# Reading a minibinder interface on a DUF4142 protein, one replacement at a time

An arginine stood out at the binding site of this target, a DUF4142 domain-containing protein from Pseudomonadota, placing a positive charge beside a long, methionine-rich helix. All the structures and binding outcomes here came from computation, and none was measured.

Target sequence: MATTTAMPITRQSIAAPHSRRPEMGEIKNTMKEALDTVAGMAGKMSAAATTSADSFVESAAIGDIYERTAAQIAMERASNFEVKAFAAKMLADHTTSTHQLEAGLEMNETRGVAAPPMEPDARRTRMLDHLAQAPEESLDATYLDQQVLAHEETATLMRNYARSGDNPQLVSFAEGTLPVVERHLAAAKDLRARI

Starting minibinder, 88 residues: DELARDIDEFIDQVANAALEVLAAVVEAIENGDESVTVDVTLSLRGLIANATFTIDTANGYEQASRAAEYLEDIGLEMIEEAIELADQ

Predicted structure:
Amino acid sequence: MATTTAMPITRQSIAAPHSRRPEMGEIKNTMKEALDTVAGMAGKMSAAATTSADSFVESAAIGDIYERTAAQIAMERASNFEVKAFAAKMLADHTTSTHQLEAGLEMNETRGVAAPPMEPDARRTRMLDHLAQAPEESLDATYLDQQVLAHEETATLMRNYARSGDNPQLVSFAEGTLPVVERHLAAAKDLRARI
Amino acid sequence: DELARDIDEFIDQVANAALEVLAAVVEAIENGDESVTVDVTLSLRGLIANATFTIDTANGYEQASRAAEYLEDIGLEMIEEAIELADQ
Repeated sequence: MATTTAMPITRQSIAAPHSRRPEMGEIKNTMKEALDTVAGMAGKMSAAATTSADSFVESAAIGDIYERTAAQIAMERASNFEVKAFAAKMLADHTTSTHQLEAGLEMNETRGVAAPPMEPDARRTRMLDHLAQAPEESLDATYLDQQVLAHEETATLMRNYARSGDNPQLVSFAEGTLPVVERHLAAAKDLRARI
Repeated sequence: DELARDIDEFIDQVANAALEVLAAVVEAIENGDESVTVDVTLSLRGLIANATFTIDTANGYEQASRAAEYLEDIGLEMIEEAIELADQ
């Protein structure tokens, strides 16, 4: 039986008054969003350190798998028509990005680069589960909060690889993709602020 | 009301624990260490859970994310138990 108490870094928060007991669905969603934020921070730190072609391709491909899947969930379940439209745009653009990466990997200049994964990693799978399980009234916000986290990570990945990547063809892909990701990020932030 | 406040503070505790693991990984990578061990304790209304994470820096960010997933699972179990005990 464990009795150890640790003293983590304490953060003071200003709590708003509550008018009723929290619902379990709200509690679960709040916890899931907090942990998605931490996972996004870890992903962004990993992205900032990615200079090898194999790691870049893996991260870019998994990012697109997440984005296409998340977009399909939001297109089906979002209540706000602007969120649905944003999701449709994400599905289209990240499908294009997937094809562009695949085309780049068929070139002689990328010979020997590992094939992209076909499935999301554990972290992205957890984020997709959180989105799929989001309550109806929270889905739009949950999706857009994830979109901001994911696009901040992808922008970091593309920017760092464009600057410091080891494969010129994939550097070119990162350079071309970065402006699209930055526009997506700005749109996601703008839409999140208005809902 | 008191239960809701305790749960809000506990959610912060869980997130901070996950951040502590991530911060330890960042520091270990910067120091050139091959691994790092982080001990975490979660406490909610008398319920206690302990976890020890030993993380290889070669996959440090992935392993920090898996630690966060583990802490989420335990935290939600503790919240469910705390709510059941309060309803008794």

The starting binder laid two helices against the site. Helix 1 ran nonpolar side chains along the target from Pro22 to Met45, while helix 2 mixed nonpolar contacts with salt bridges to the target's Arg21, Lys28 and that arginine, Arg126. Each candidate carried one replacement in the binder and was compared with the template, meaning the best design up to that point.

## Candidate 1: Asp73Glu

Asp73, on binder helix 2, formed a salt bridge with target Arg126. With Asp73Glu under evaluation, the resulting binder was predicted to hold the target about as tightly as the template. Glu73 found no steady partner, and the pose shifted. Binder Glu72 traded its hydrogen bond to target His130 for a salt bridge to Lys32, and binder Glu80 lost its bridge to target Lys28. The gains and losses may have balanced, and the template stayed.

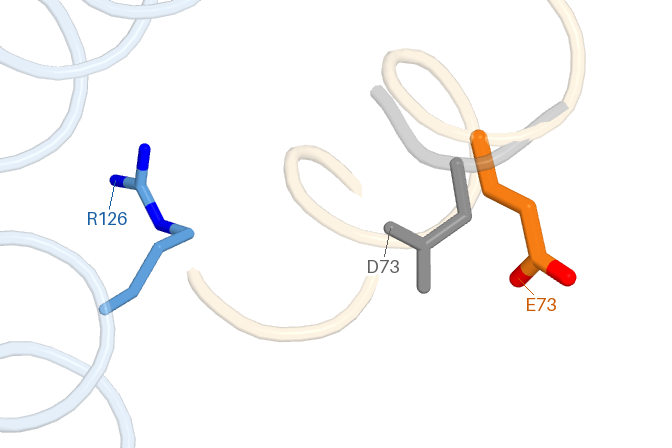
Asp73Glu near target Arg126, with the old side chain in gray, the new one in orange and the target in blue. Throughout, dashed lines are the polar contacts of just the one model drawn; a bond that most other predictions lack is treated as absent in the text.

## Candidate 2: Tyr61Trp

Tyr61, on binder helix 2, rested against target Met45 and Ser46. In the modelled complex, Tyr61Trp was an affinity-reducing change. The variant could not be placed reliably, so its contacts offered no explanation, although the larger ring may have been hard to accommodate. Tyrosine was kept.

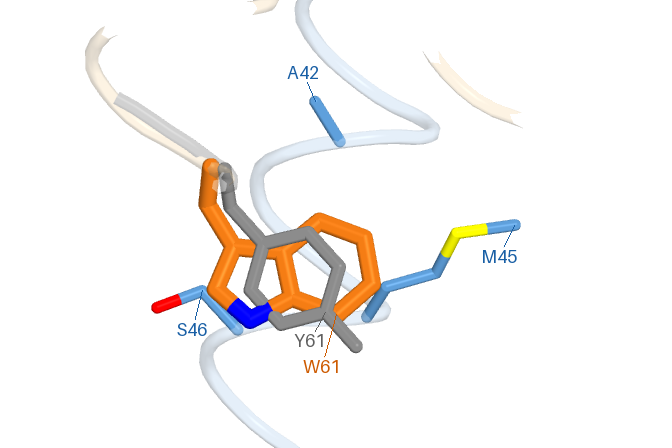
Tyr61Trp laid onto the earlier design's pose, beside target Ala42, Met45 and Ser46.

## Candidate 3: Ala15Lys

Ala15, on binder helix 1, only grazed target Ala34 and Val38. For the Ala15Lys variant, predicted affinity rose sharply relative to the template. Lys15 lay against target Ala34 and Thr37, and in the shifted pose binder Ile79 reached target Met24. No new salt bridge appeared, so the benefit probably came from lysine's long hydrocarbon stem covering surface beyond the reach of a methyl group. This candidate became the template.

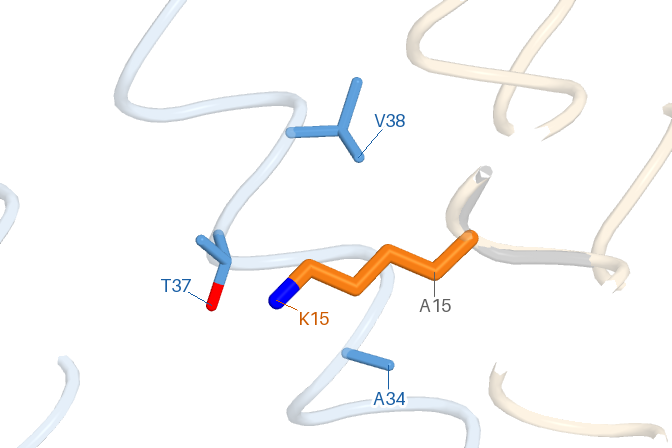
Ala15Lys with target Ala34, Thr37 and Val38, the old binder laid onto the new pose.

## Candidate 4: Glu72Tyr

Glu72, on binder helix 2, touched target Leu35, formed a salt bridge with Arg126 and hydrogen-bonded to His130. After Glu72Tyr, the computed affinity was much lower. The ring settled against target Met31, Ala34 and Leu35 and gave up those polar links. Binder Asp73 also lost its bridge to target Arg126, although binder Glu69 gained one. Nonpolar contact apparently could not replace a well-placed carboxylate, and the replacement was dropped.

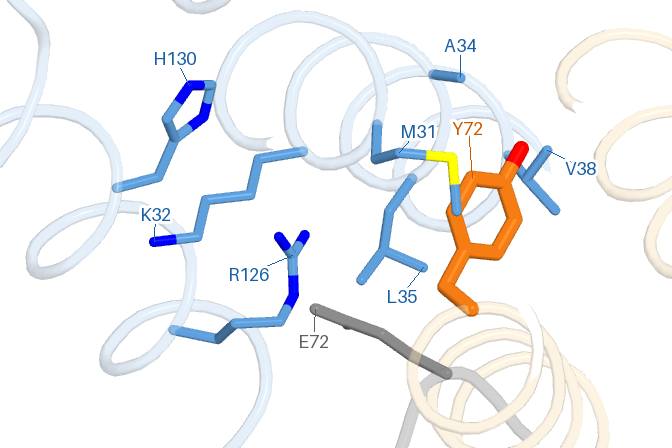
Glu72Tyr among target Met31, Ala34, Leu35, Arg126 and His130.

## Candidate 5: Tyr61Trp alongside Lys15

In the template carrying Lys15, binder Tyr61 still leaned on target Met45 and Ser46. Against the target, the Tyr61Trp variant was predicted to perform far worse than the template. Tryptophan reached the same partners, while binder Lys15 lost touch with target Thr37. The extra bulk may have disturbed the binder's seating, though so small a change in contacts hardly explained the size of the loss. Tyr61 remained.

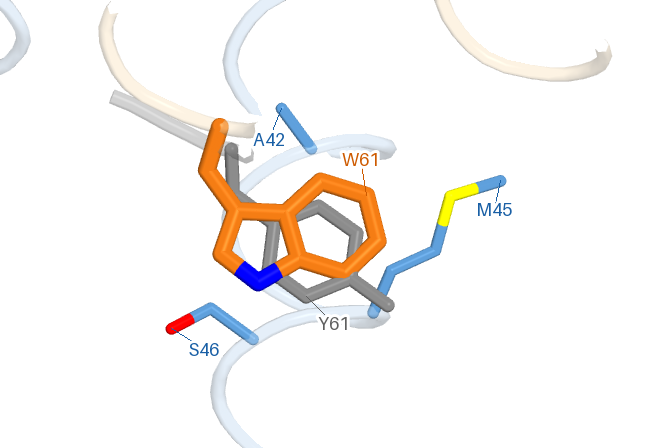
Tyr61Trp next to target Ala42, Met45 and Ser46.

## Candidate 6: Leu85Met

Leu85, near the end of binder helix 2, had no lasting contact with the target. For predicted binding, Leu85Met was inconsequential. Methionine found no partner either, so this exchange of similar nonpolar residues probably lay outside the working interface. It was not carried forward.

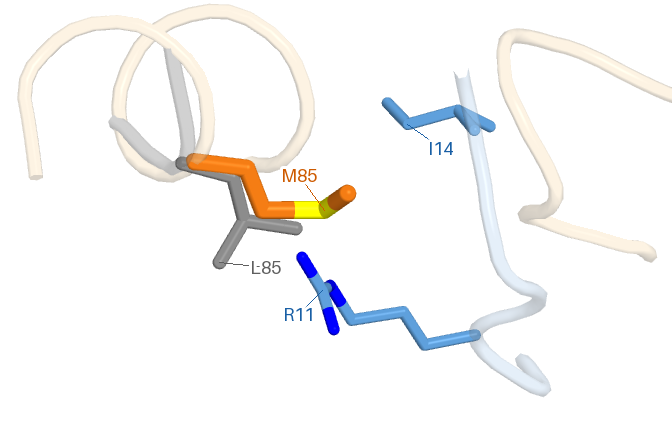
Leu85Met with target Arg11 and Ile14, the old binder laid onto the new pose.

## Candidate 7: Leu22Met

Leu22, on binder helix 1, nestled among target Met41, Ala42 and Met45. When Leu22Met was evaluated, the result was a looser predicted binder than the template. Met22 retained target Ala42 and Met45 but lost Met41. A flexible, unbranched chain may have filled this patch less well than a compact, branched one. Leucine stayed.

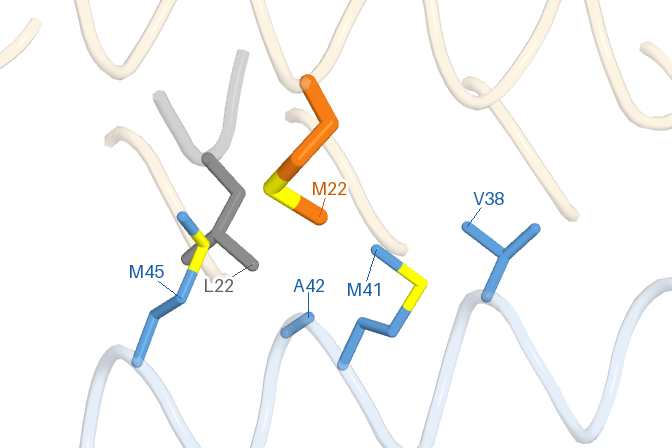
Leu22Met facing target Val38, Met41, Ala42 and Met45.

## Candidate 8: Glu69Lys

Glu69, on binder helix 2, lay against target Arg126. For the binder in complex, Glu69Lys was computed to be a strongly affinity-reducing change. The binder adopted a different pose, with Lys69 against target Thr37. A positive charge so near the target's arginine plausibly made the earlier arrangement unfavorable, and the template was retained.

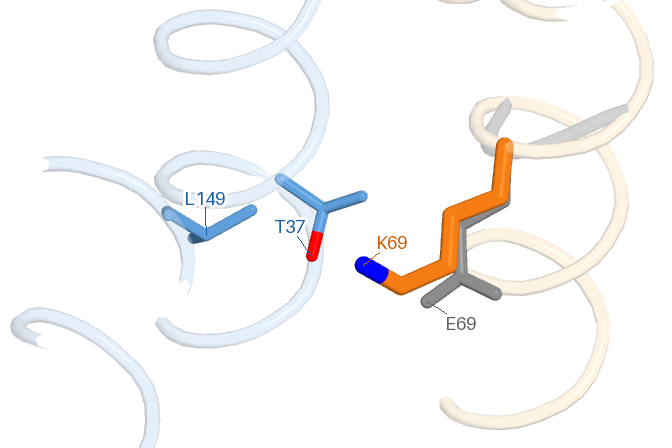
Glu69Lys with target Thr37 and Leu149, the old binder laid onto the new pose.

## Candidate 9: Glu72Trp

Binder Glu72 sat by target Leu35 and made its polar links to Arg126 and His130. For the Glu72Trp variant, modelled affinity fell far below the template's. No trustworthy pose emerged from which to read new contacts. Like tyrosine, tryptophan put a bulky, uncharged ring where an acid seemed to fit, and it was set aside.

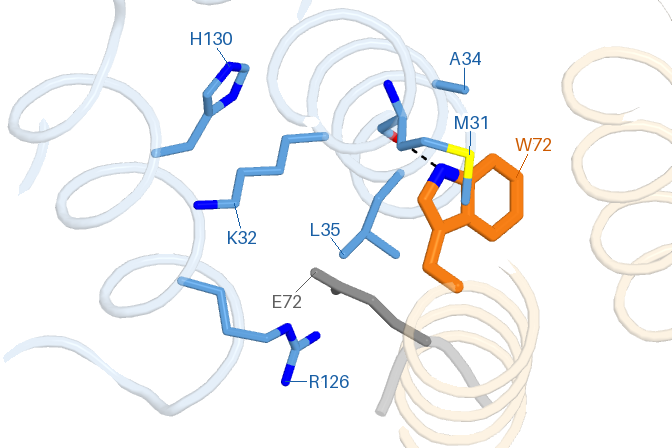
Glu72Trp with target Met31, Lys32, Leu35, Arg126 and His130.

## Candidate 10: Asp73Tyr

Binder Asp73 was still paired with target Arg126. After Asp73Tyr, the expected affinity was far lower. Tyr73 made no stable contact, and binder Glu72, Ile79 and Glu80 lost their respective links to target His130, Met24 and Lys28, in Glu72's case the hydrogen bond. Glutamate at position 73 had given up similar polar links without penalty in the earlier template, so those losses alone were an unlikely explanation. The ring's bulk or the missing negative charge may have mattered more. Asp73 was kept.

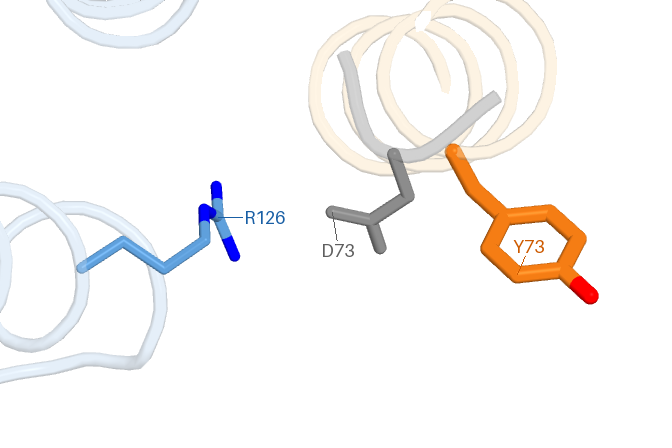
Asp73Tyr beside target Arg126.

## Candidate 11: Leu22Ile

Binder Leu22 contacted target Met41, Ala42 and Met45. The Leu22Ile variant was predicted to perform on par with the template. Ile22 held target Met41 and Ala42 but let go of Met45, and a shift in pose brought binder Ser65 to target Arg123. Set beside the methionine result, this suggested that branching, or contact with target Met41, mattered more than reaching Met45. The template did not change.

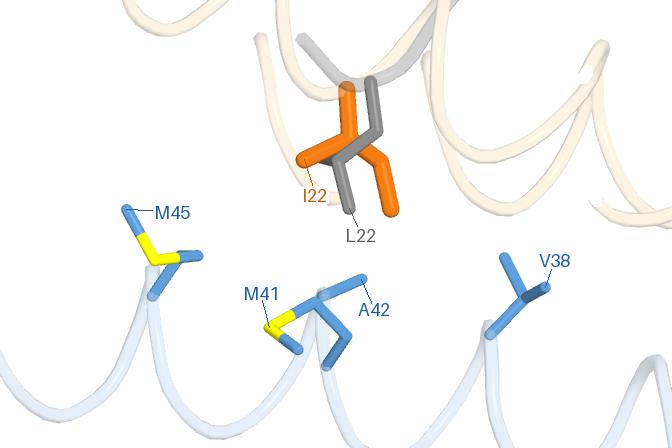
Leu22Ile opposite target Val38, Met41, Ala42 and Met45.

## Candidate 12: Arg66Glu

Arg66, on binder helix 2, touched target Ala122. For computed binding, Arg66Glu was beneficial. Glu66 merely brushed target Met1 and Ala2, while binder Ser65 gained contact with target Arg123. These contacts explained little, but reversing the charge may have eased repulsion from the target's Arg123 and Arg126. The candidate became the template, now carrying Lys15 and Glu66.

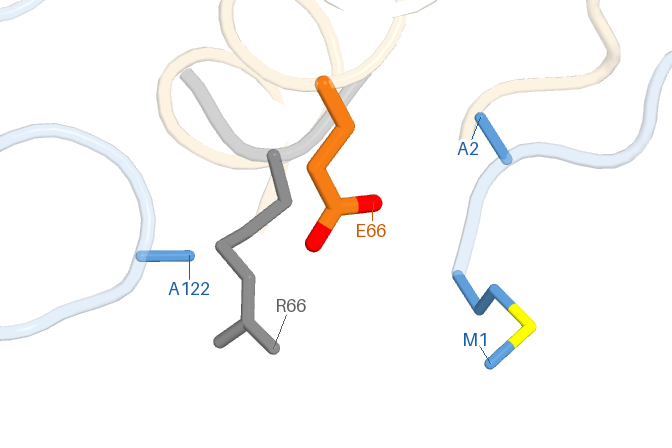
Arg66Glu with target Met1, Ala2 and Ala122.

## Candidate 13: Lys15Ala

Binder Lys15 stretched across target Ala34 and Thr37. With Lys15Ala under evaluation, the binder was predicted to be much looser than the template. Alanine again only skimmed target Ala34 and Val38, the pose shifted, and binder Thr54, Gln63 and Ser65 lost their contacts with target Thr3, Ala2 and Arg123. The reversal supported the idea that reach mattered at this position, and Lys15 stayed.

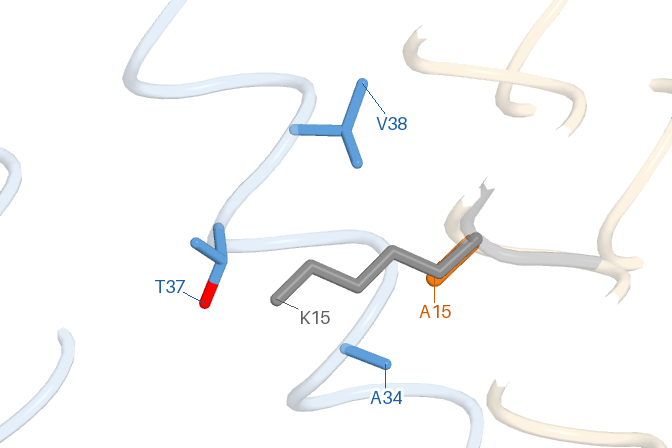
Lys15Ala next to target Ala34, Thr37 and Val38.

## Candidate 14: Glu69Tyr

In this template, binder Glu69 both touched target Arg126 and formed a salt bridge with it. In the modelled complex, Glu69Tyr was a strongly affinity-enhancing change. Tyr69 met Leu35, Asp36 and Ala39 on one target helix and Arg123, Arg126 and His130 on the other, with a hydrogen bond to Asp36. As the pose shifted, binder Phe10, Val14 and Lys15 gained target Met31, Leu35 and Val38 respectively, while the contacts made by binder Thr54, Gln63 and Ser65 with target Thr3, Ala2 and Arg123 disappeared.

The ring probably filled space between the target helices, offering a hydroxyl to the aspartate without bringing lysine's positive charge near the arginines. Tyr69 joined Lys15 and Glu66 in the template.

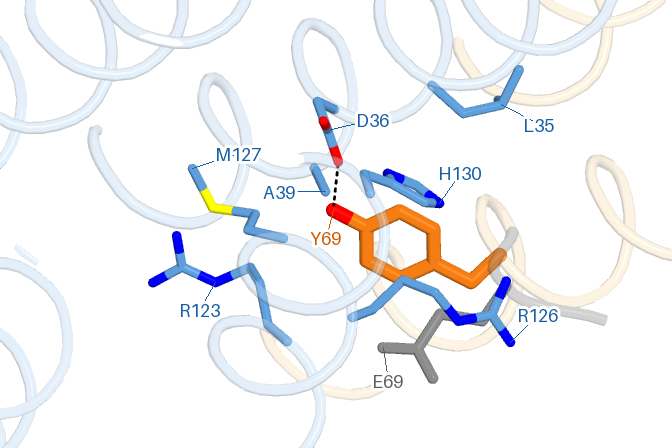
Glu69Tyr among target Leu35, Asp36, Ala39, Arg123, Arg126 and His130.

## Candidate 15: Ala68Gly

Ala68, on binder helix 2, made only glancing contact with target Leu35 and Val38. For the Ala68Gly variant, predicted affinity stayed about level. Glycine still grazed target Leu35, although binder Val14 lost that partner as the pose moved. The methyl group apparently contributed little, and the template kept its alanine.

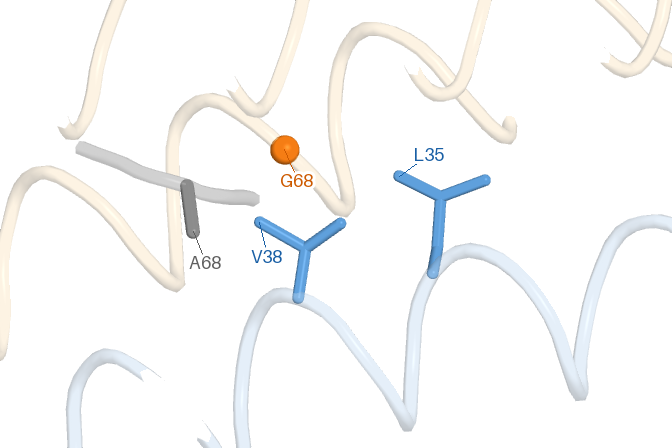
Ala68Gly near target Leu35 and Val38.

## Candidate 16: Ile48Leu

Ile48, on the binder's second strand, had no regular target partner. After Ile48Leu, the computed affinity was about the same. Leucine had no partner either, though a shifted pose brought binder Ile83 against target Arg21. The position seemed peripheral, and the replacement was not retained.

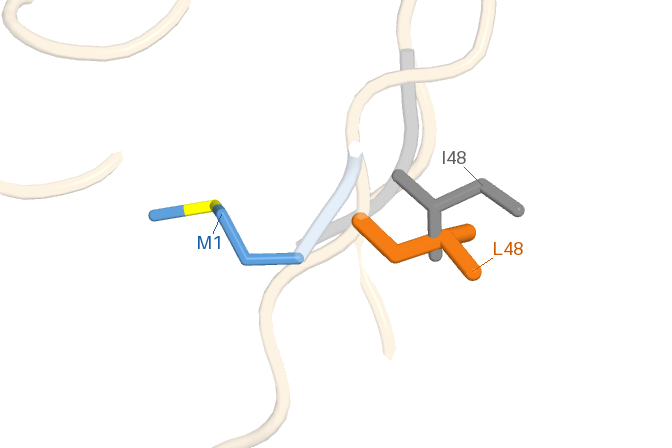
Ile48Leu with target Met1.

## Candidate 17: Ala18Leu

Ala18, on binder helix 1, sat against target Val38. The Ala18Leu variant was predicted to perform worse than the template. Leu18 reached target Leu35 as well as Val38, but the pose shifted, and binder Tyr69 lost target Leu35 and Asp36, including the hydrogen bond. The larger side chain seemed to win its contact at the expense of a more valuable one, so Ala18 remained.

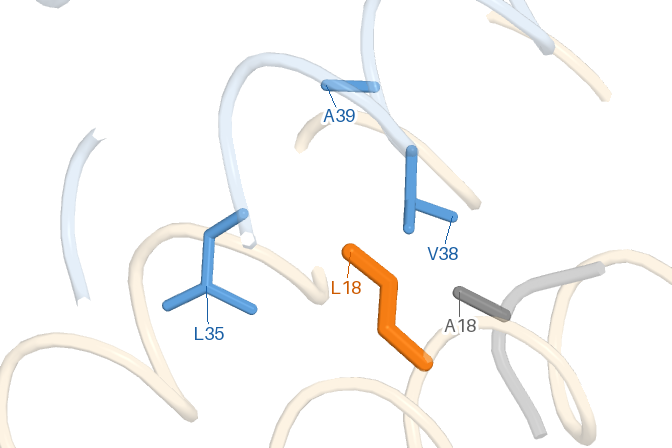
Ala18Leu facing target Leu35, Val38 and Ala39.

## Candidate 18: Asn50Asp

Asn50, on the binder's second strand, made no persistent contact with the target. For modelled binding, Asn50Asp made no appreciable difference. The pose shifted and Asp50 just brushed target Thr5, probably too lightly for the added charge to matter. The template stood.

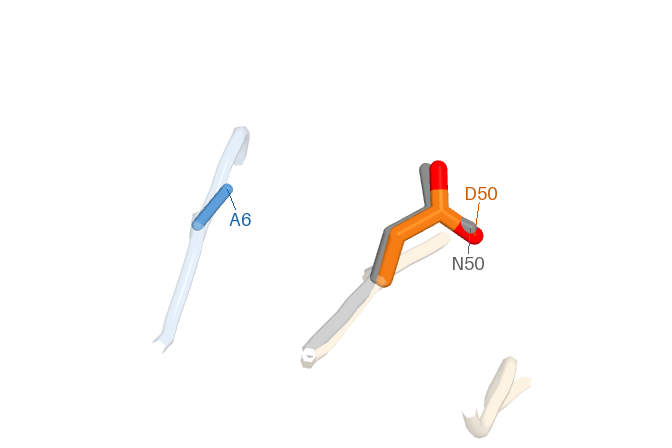
Asn50Asp with target Ala6, the old binder laid onto the new pose.

## The resulting design

The best design overall was candidate 14, which combined Ala15Lys, Arg66Glu and Glu69Tyr. It was predicted to bind far better than the start, and its interface was modelled with confidence.

Final sequence: DELARDIDEFIDQVKNAALEVLAAVVEAIENGDESVTVDVTLSLRGLIANATFTIDTANGYEQASEAAYYLEDIGLEMIEEAIELADQ

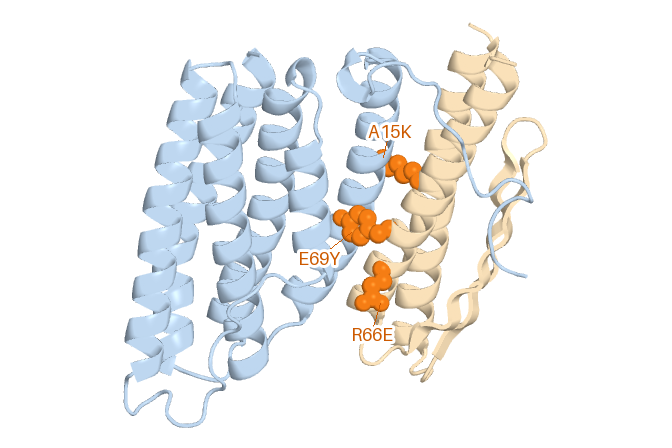
The whole final complex, with the target in pale blue, the binder in pale orange and the side chains that differ from the start as orange spheres.

## What this target wanted from a binder

The predictions favored a nonpolar stripe on binder helix 1, where Ile7, Phe10, Ile11, Val14, Leu19 and Val26 followed the target helix from Ile27 to Met45. Within that stripe they preferred lysine's long reach at position 15, a small residue at 18, and branched leucine or isoleucine at 22.

On binder helix 2, they favored tyrosine at 61 beside target Met45 and at 69 between the target helices. Acidic residues suited the positions nearby: glutamate at 66, glutamate at 72 to engage target Arg126 and His130, and either acid at 73. Binder Leu76, Ile79 and Ile83 extended the nonpolar surface, and Glu80 and Asp87 paired with target Lys28 and Arg21, although none of these was varied.

The conservative replacements at binder positions 48, 50, 68 and 85 changed little. The predictions argued against positive charge at 66 or 69, aromatic rings at 72 or 73, tryptophan at 61, methionine at 22, leucine at 18 and alanine at 15.